The target is a ChsH2 C-terminal OB-fold domain-containing protein from Pseudomonadota.

Target sequence: MTLPLLKPALYRAEGTPGEPGRPALLGGACRCGHTFFPWQTYGCERCGGHGDALTPLALGGRGTVESSAVVHLHPAADRLTPFTIAAIRLDDGPVVRTLVTRQDGDAPLTPGDRVVAVLVQAGDASDLRFTRAD

Starting antibody Fv, with heavy chain (HC) and light chain (LC) each numbered sequentially: VH: QVQLVQSGAEVKKPGASVKVSCKASGYTFYDYSIHWVRQAPGQGLEWMGYIFALFDMIKYNEKFKGKATMTSDTSASTAYMELSSLRSDDTAVYYCARLNPRRGVLEYWGQGTTVTVSS VL: DIVMTQSPSTLSASVGDRVTITCKASQSIGNYVAWYQQKPGKAPKLLISDSNKLYSGVPSRFSGSGSGTEFTLTISSLQPDDFATYFCQQYESYPFTFGQGTKLEIK

Folding the sequences together gives this model.
Amino acid sequence: MTLPLLKPALYRAEGTPGEPGRPALLGGACRCGHTFFPWQTYGCERCGGHGDALTPLALGGRGTVESSAVVHLHPAADRLTPFTIAAIRLDDGPVVRTLVTRQDGDAPLTPGDRVVAVLVQAGDASDLRFTRAD
Amino acid sequence: QVQLVQSGAEVKKPGASVKVSCKASGYTFYDYSIHWVRQAPGQGLEWMGYIFALFDMIKYNEKFKGKATMTSDTSASTAYMELSSLRSDDTAVYYCARLNPRRGVLEYWGQGTTVTVSS
Amino acid sequence: DIVMTQSPSTLSASVGDRVTITCKASQSIGNYVAWYQQKPGKAPKLLISDSNKLYSGVPSRFSGSGSGTEFTLTISSLQPDDFATYFCQQYESYPFTFGQGTKLEIK
Repeated sequence: MTLPLLKPALYRAEGTPGEPGRPALLGGACRCGHTFFPWQTYGCERCGGHGDALTPLALGGRGTVESSAVVHLHPAADRLTPFTIAAIRLDDGPVVRTLVTRQDGDAPLTPGDRVVAVLVQAGDASDLRFTRAD
Repeated sequence: QVQLVQSGAEVKKPGASVKVSCKASGYTFYDYSIHWVRQAPGQGLEWMGYIFALFDMIKYNEKFKGKATMTSDTSASTAYMELSSLRSDDTAVYYCARLNPRRGVLEYWGQGTTVTVSS
Repeated sequence: DIVMTQSPSTLSASVGDRVTITCKASQSIGNYVAWYQQKPGKAPKLLISDSNKLYSGVPSRFSGSGSGTEFTLTISSLQPDDFATYFCQQYESYPFTFGQGTKLEIK
């Protein structure tokens, strides 16, 4: 798949050493040890460090579901399919909230489930989703 | 294992230039900044600057602006530093080092490249 | 630029001694001090970060302390492998700056 990334400022196709086969998320670290997503220079939410205290950091695309919700839309309106939003704690630290995708027949996501990042086709681009690890 | 392997020693005449390389392995090169530090004979360490390919960031110590030019080749996992208009006081060992973003410290170091400038 | 002033410049000691090296910053730098060991012909090797946090694989006889402007590196019982040059470094802000070094010699 060679489609361009939909949001190249937020993630990339190339993995990290800990997750070489998965897309990576473009975050940051503070020298106090806190990690965050996305990359920004305004300040560390843990210690208030800013500027030179912050360094960009690629985050591995593996994590654990903290919460999820299935959003159902009224079918008579626009016939939208249900979709799942999850709060995922990345193994590298930050919690991200994003769309997840499931295979047909999979049970709903529950807290504690392991998930991994994948790139999916979104029109003429690739976009990031999380899916059950297995 | 993270490794930084630098190019070999160089002997140059005043006025010449030199390009030192720092080849990285064991991690994704462009995801981490590479810092350059020099050590003149019998002297302490001086931070020269860094290059961070992923975010197109380069920062020079003001002392070395105009002397040093930092570049990288992501496809070769290699950082470069070029020194121009060499003088005898540019004689030093030049190190590359990778910063640990979670600590803010220079964690992994290359073996050093000796540059000797003599008439 | 933040100036790091290290003392002593040279320290003679015997195996088993307790040694202390100090480093003063020209302004408050919180706890953002690292300590490095360097042997002749070798690159510096990280010993301590955050003033007092021992780096992985470094022997527990090394310790650091201090905050603000004054910092120390202590070796509690000197071993033959510890004869080297030691540098402090601030990383509170760029440019990073180093102390001038302390050469630890066998008596």

Every structure and effect described here comes from a computer prediction of the interface, not from measurement.

Q: What does lysine in place of HC Tyr30 do?

A: It is predicted to be beneficial. Like the tyrosine, the lysine rests against target Arg12, but it also forms a salt bridge with target Glu14. That pairing probably outweighs the cost of a positive charge beside the arginine. This mutant becomes the working design.

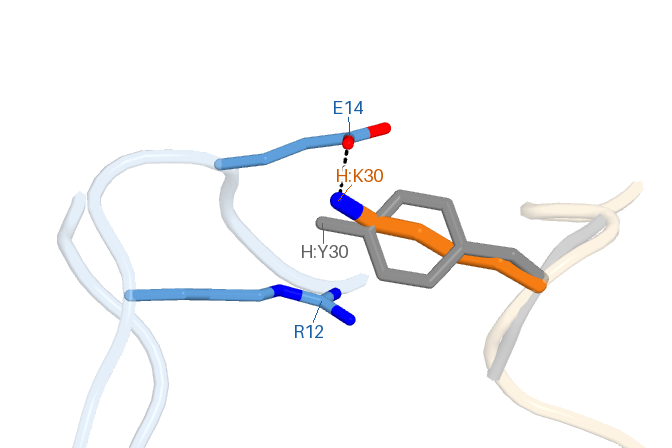
Lysine in place of HC Tyr30 near target Arg12 and Glu14, with the old side chain gray, the new one orange and target residues blue. In every panel, a dashed line is a polar contact in that particular model; the discussion ignores those that don't recur across predictions.

Q: How about isoleucine in place of HC Thr28, together with histidine in place of LC Tyr55?

A: The modelled interface improves, and both substitutions are kept. The threonine only grazes target Arg12, Glu14 and Pro17, whereas the larger, nonpolar isoleucine settles against target Thr16 and Pro17. LC position 55 makes no consistent contact either way, so the isoleucine is the likelier cause, though neither is tested alone.

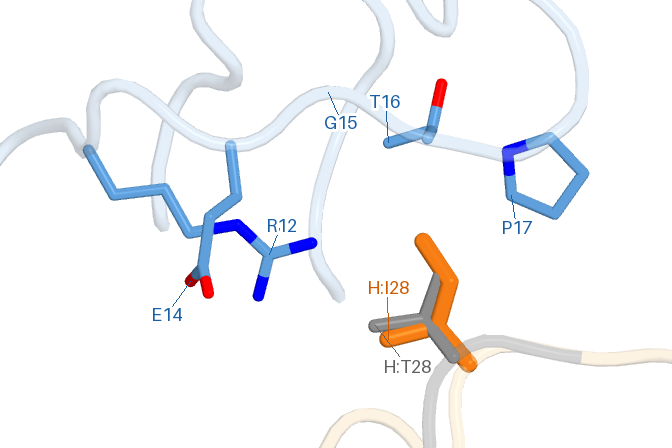
Isoleucine in place of HC Thr28, with target Arg12 and the loop from Glu14 to Pro17.

Q: What follows from alanine in place of HC Ser33 and arginine in place of HC Leu99?

A: The mutant ranks far lower and is dropped. In the working design, the serine has no stable partner on the target and the leucine just brushes target Thr55. The mutant cannot be placed reliably on the target, leaving no new contacts to interpret.

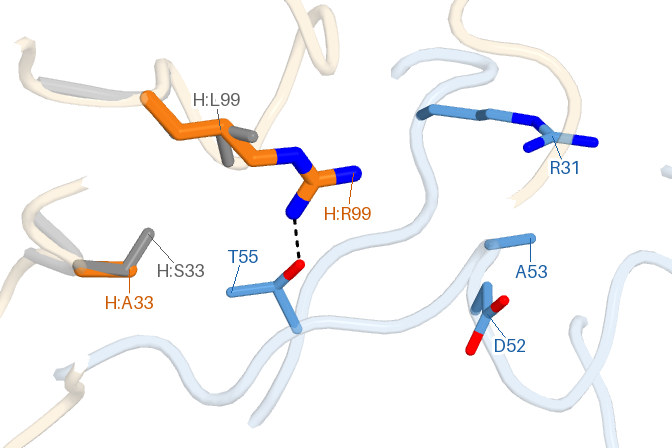
Alanine in place of HC Ser33 and arginine in place of HC Leu99, with target Arg31, Asp52, Ala53 and Thr55.

Q: And arginine in place of HC Leu99 by itself?

A: It is predicted to be strongly deleterious, so the leucine stays. The arginine alone is enough to leave the binding arrangement uncertain. Since the leucine hardly meets the target, the trouble may lie in fitting a long, charged side chain at the base of CDR-H3.

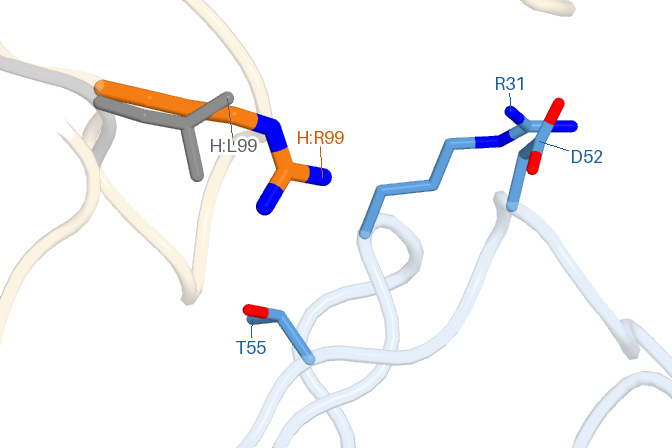
Arginine in place of HC Leu99, with target Arg31, Asp52 and Thr55.

Q: What happens with arginine in place of HC Gly104?

A: The modelled interface deteriorates sharply, and the working design is unchanged. The glycine lies at the fringe of target Arg31, while the mutant yields no dependable complex. The contacts do not show why arginine is so costly in this background.

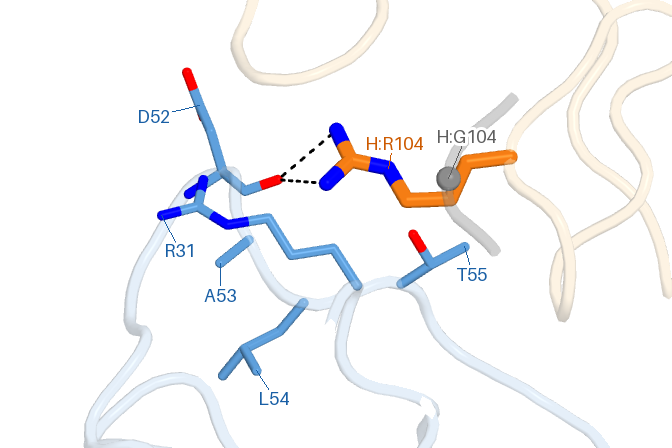
Arginine in place of HC Gly104, with target Arg31 and Asp52 through Thr55.

Q: What if arginine in place of HC Leu99 comes with tyrosine in place of LC Asn31?

A: This mutant is expected to be a much weaker binder and is set aside. The asparagine makes no lasting target contact, and the tyrosine offers no rescue: as with the earlier HC Arg99 mutants, no trustworthy arrangement emerges.

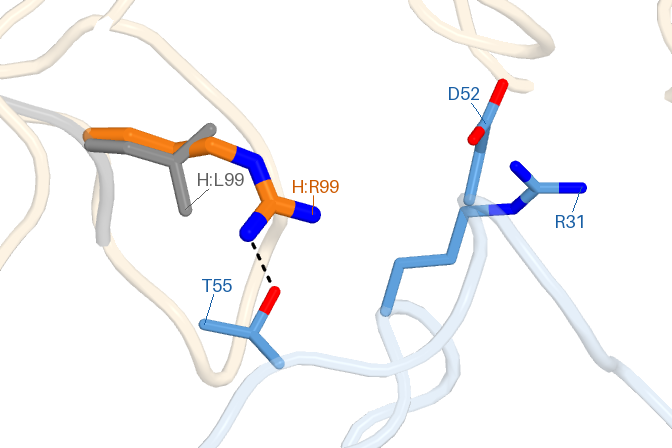
Arginine in place of HC Leu99, shown beside target Arg31, Asp52 and Thr55.

Q: How does arginine in place of LC Tyr32 fare?

A: It ranks far lower and is not adopted. The tyrosine lies against target Arg31, and an aromatic ring is a good partner for a guanidinium group. Losing that contact with nothing to compensate may be the cost, but the mutant's placement is too uncertain to tell.

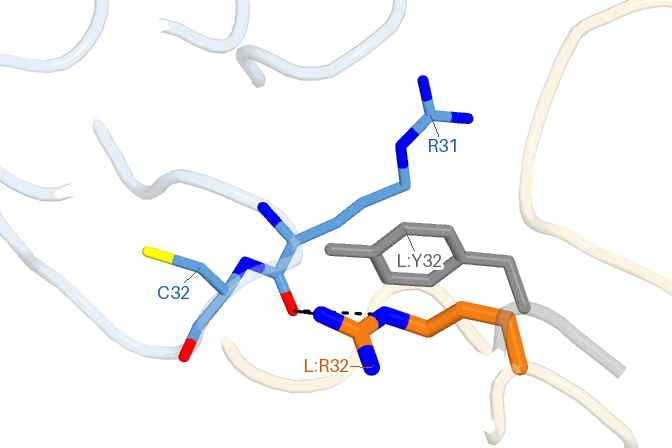
Arginine in place of LC Tyr32, with target Arg31 and Cys32.

Q: What about leucine in place of HC Phe52?

A: The modelled interaction gets stronger, and the leucine joins the working design. The phenylalanine covers target Thr55 and Pro56, and the leucine keeps only the proline. However, HC Leu54 now also reaches that proline, and HC Phe55 gains target Leu26. A smaller hydrophobic side chain seems to let its CDR-H2 neighbours sit closer.

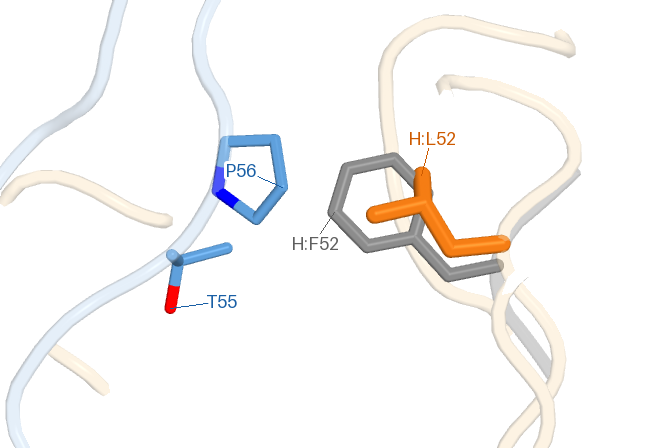
Leucine in place of HC Phe52, with target Thr55 and Pro56.

Q: What is the effect of tyrosine in place of HC Phe55?

A: It is predicted to be deleterious. The phenylalanine nestles among target Leu26, Trp39 and Pro56. Tyrosine gives up the leucine contact, while HC Leu54 and HC Met57 both come off the proline. The added hydroxyl probably suits this nonpolar patch poorly, and phenylalanine is retained.

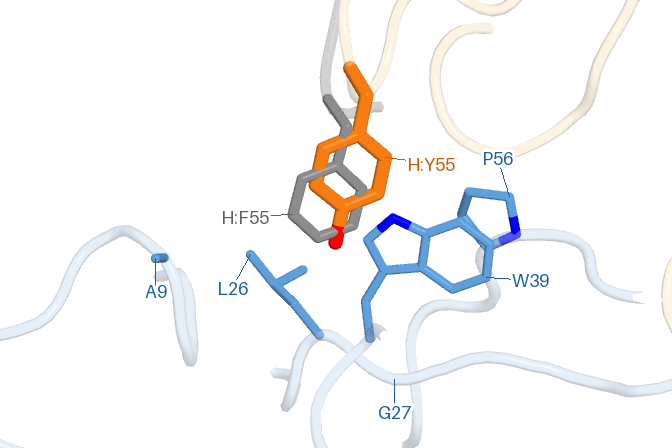
Tyrosine in place of HC Phe55, with target Leu26, Trp39 and Pro56.

Q: And if tyrosine in place of HC Phe55 is paired with tyrosine in place of HC Arg103?

A: The mutant ranks far below the working design and is discarded. HC Arg103 only skims target Arg31, and the mutant gives no reliable complex. The drop exceeds that for HC Tyr55 alone, suggesting that the second substitution adds harm, though the contacts do not explain how.

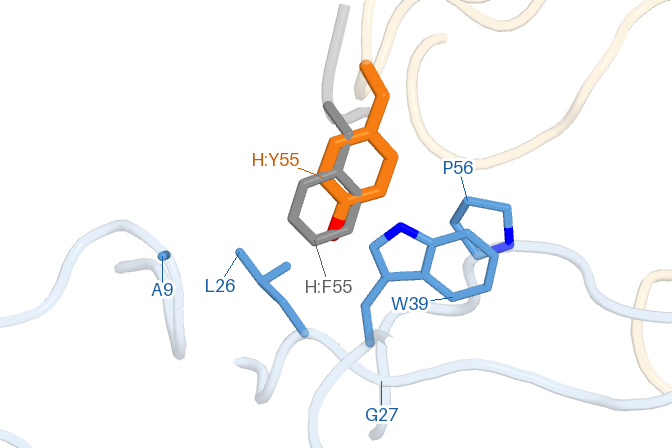
Tyrosine in place of HC Phe55, among target Ala9, Leu26, Gly27, Trp39 and Pro56.

Q: What comes of phenylalanine in place of HC Arg102?

A: The modelled interaction gets weaker, so the arginine remains. It forms a salt bridge with target Asp92, and its backbone hydrogen-bonds to that of target Gly33. Phenylalanine trades both for packing against target Thr35 and Leu57, which apparently does not repay the lost polar bonds.

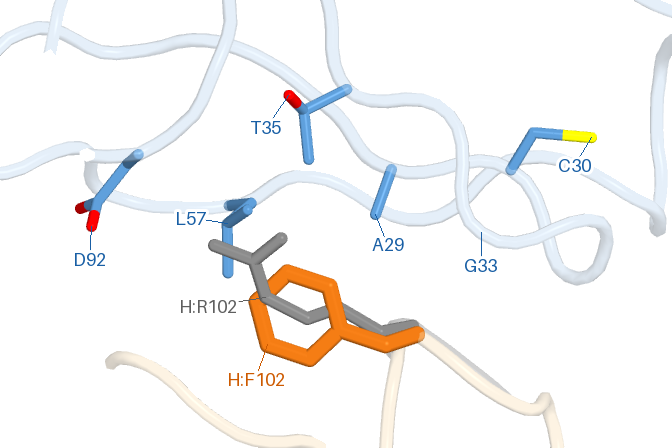
Phenylalanine in place of HC Arg102, with target Gly33, Thr35, Leu57 and Asp92.

Q: What do arginine in place of HC Gly104 and arginine in place of LC Tyr32 do together?

A: The pair ranks higher and is carried forward, although each alone ranks far lower. Both arginines lie against target Arg31 despite the shared charge, as flat guanidinium groups can. HC Arg104 also hydrogen-bonds to the backbone of target Asp52, HC Lys59 gains a salt bridge to that aspartate, and HC Arg102 meets target Leu57.

In exchange, HC Pro101 leaves target Thr55, and the backbone hydrogen bonds from HC Arg102 to target Gly33 and from LC Tyr91 to target Arg31 disappear. This suggests a shifted fit that needs both substitutions at once.

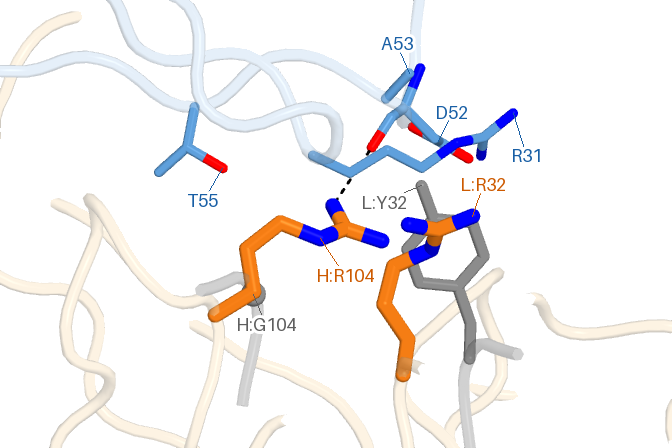
Arginines in place of HC Gly104 and LC Tyr32, with target Arg31, Asp52, Ala53 and Thr55.

Q: How about aspartate in place of HC Glu107, with glutamate in place of LC Ser93?

A: The mutant is expected to be a stronger binder and becomes the working design. HC position 107 has no steady hold on the target before or after, while LC Glu93, unlike the serine, just reaches target Arg31. A negative charge may ease the cluster of arginines there, but so faint a contact cannot settle which substitution matters.

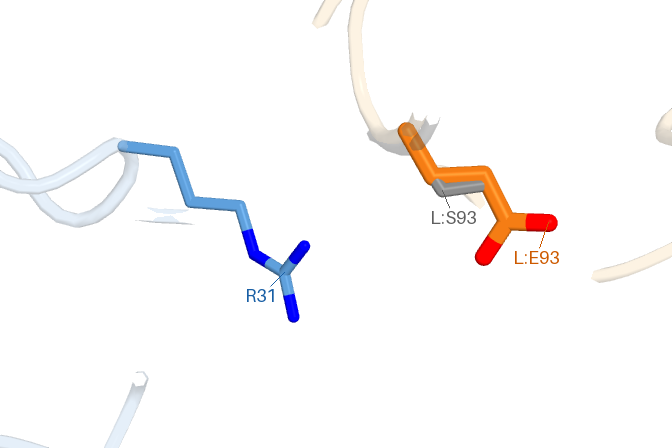
Glutamate in place of LC Ser93, with target Arg31.

Q: What does glycine in place of HC Pro101 do?

A: The modelled interface deteriorates greatly, and the proline is kept. Its ring presses on target Leu57, whereas glycine makes only glancing contact with target Ala29 and Thr55. The substitution probably costs both hydrophobic packing and rigidity in CDR-H3.

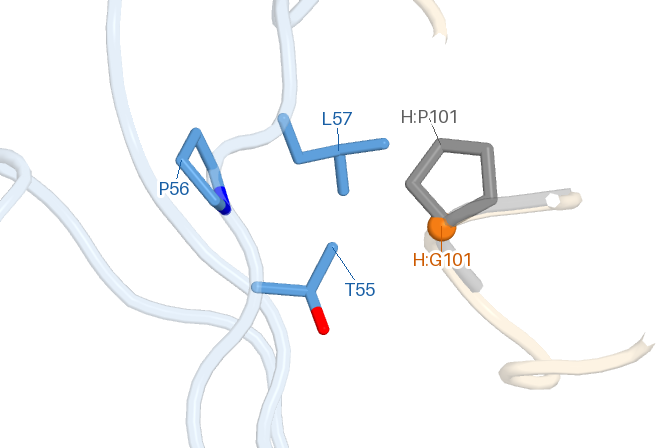
Glycine in place of HC Pro101, with target Thr55, Pro56 and Leu57.

The best design overall carries HC Ile28, Lys30, Leu52, Arg104 and Asp107, with LC Arg32, His55 and Glu93. It ranks far higher than the start, and its interface is predicted with confidence.

Final sequence: VH: QVQLVQSGAEVKKPGASVKVSCKASGYIFKDYSIHWVRQAPGQGLEWMGYILALFDMIKYNEKFKGKATMTSDTSASTAYMELSSLRSDDTAVYYCARLNPRRRVLDYWGQGTTVTVSS VL: DIVMTQSPSTLSASVGDRVTITCKASQSIGNRVAWYQQKPGKAPKLLISDSNKLHSGVPSRFSGSGSGTEFTLTISSLQPDDFATYFCQQYEEYPFTFGQGTKLEIK

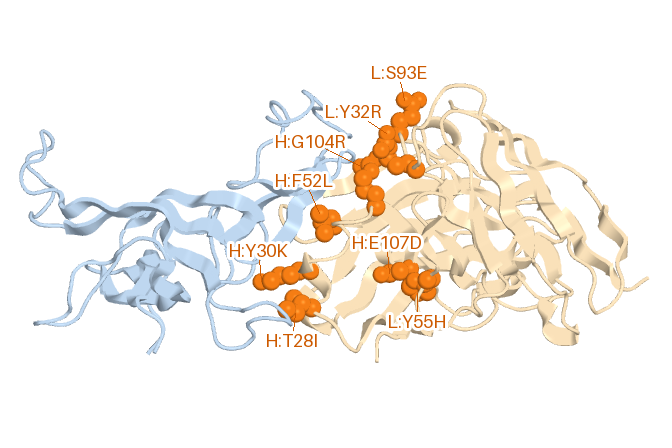
The whole final complex, with the target pale blue, the binder pale orange and side chains that differ from the start as orange spheres.

Against this target, the predictions favor a hydrophobic CDR-H2: HC Leu52, Leu54, Phe55 and Met57 gather around target Pro56, with the phenylalanine also reaching target Leu26 and Trp39. In CDR-H1 they favor HC Lys30 and Asp31 opposite target Glu14 and Arg12, respectively, and probably a nonpolar HC residue 28 by target Pro17. CDR-H3 does best with HC Pro101 on target Leu57 and HC Arg102 paired with target Asp92. Target Arg31 and Asp52 draw on both chains, taking salt bridges from LC Glu92 and HC Lys59, respectively, and further contacts from HC Arg104 and LC Tyr94.

The predictions disfavor arginine at HC 99, tyrosine at HC 55, glycine at HC 101, phenylalanine at HC 102 and possibly tyrosine at HC 103. They favor arginines at HC 104 and LC 32 only as a pair.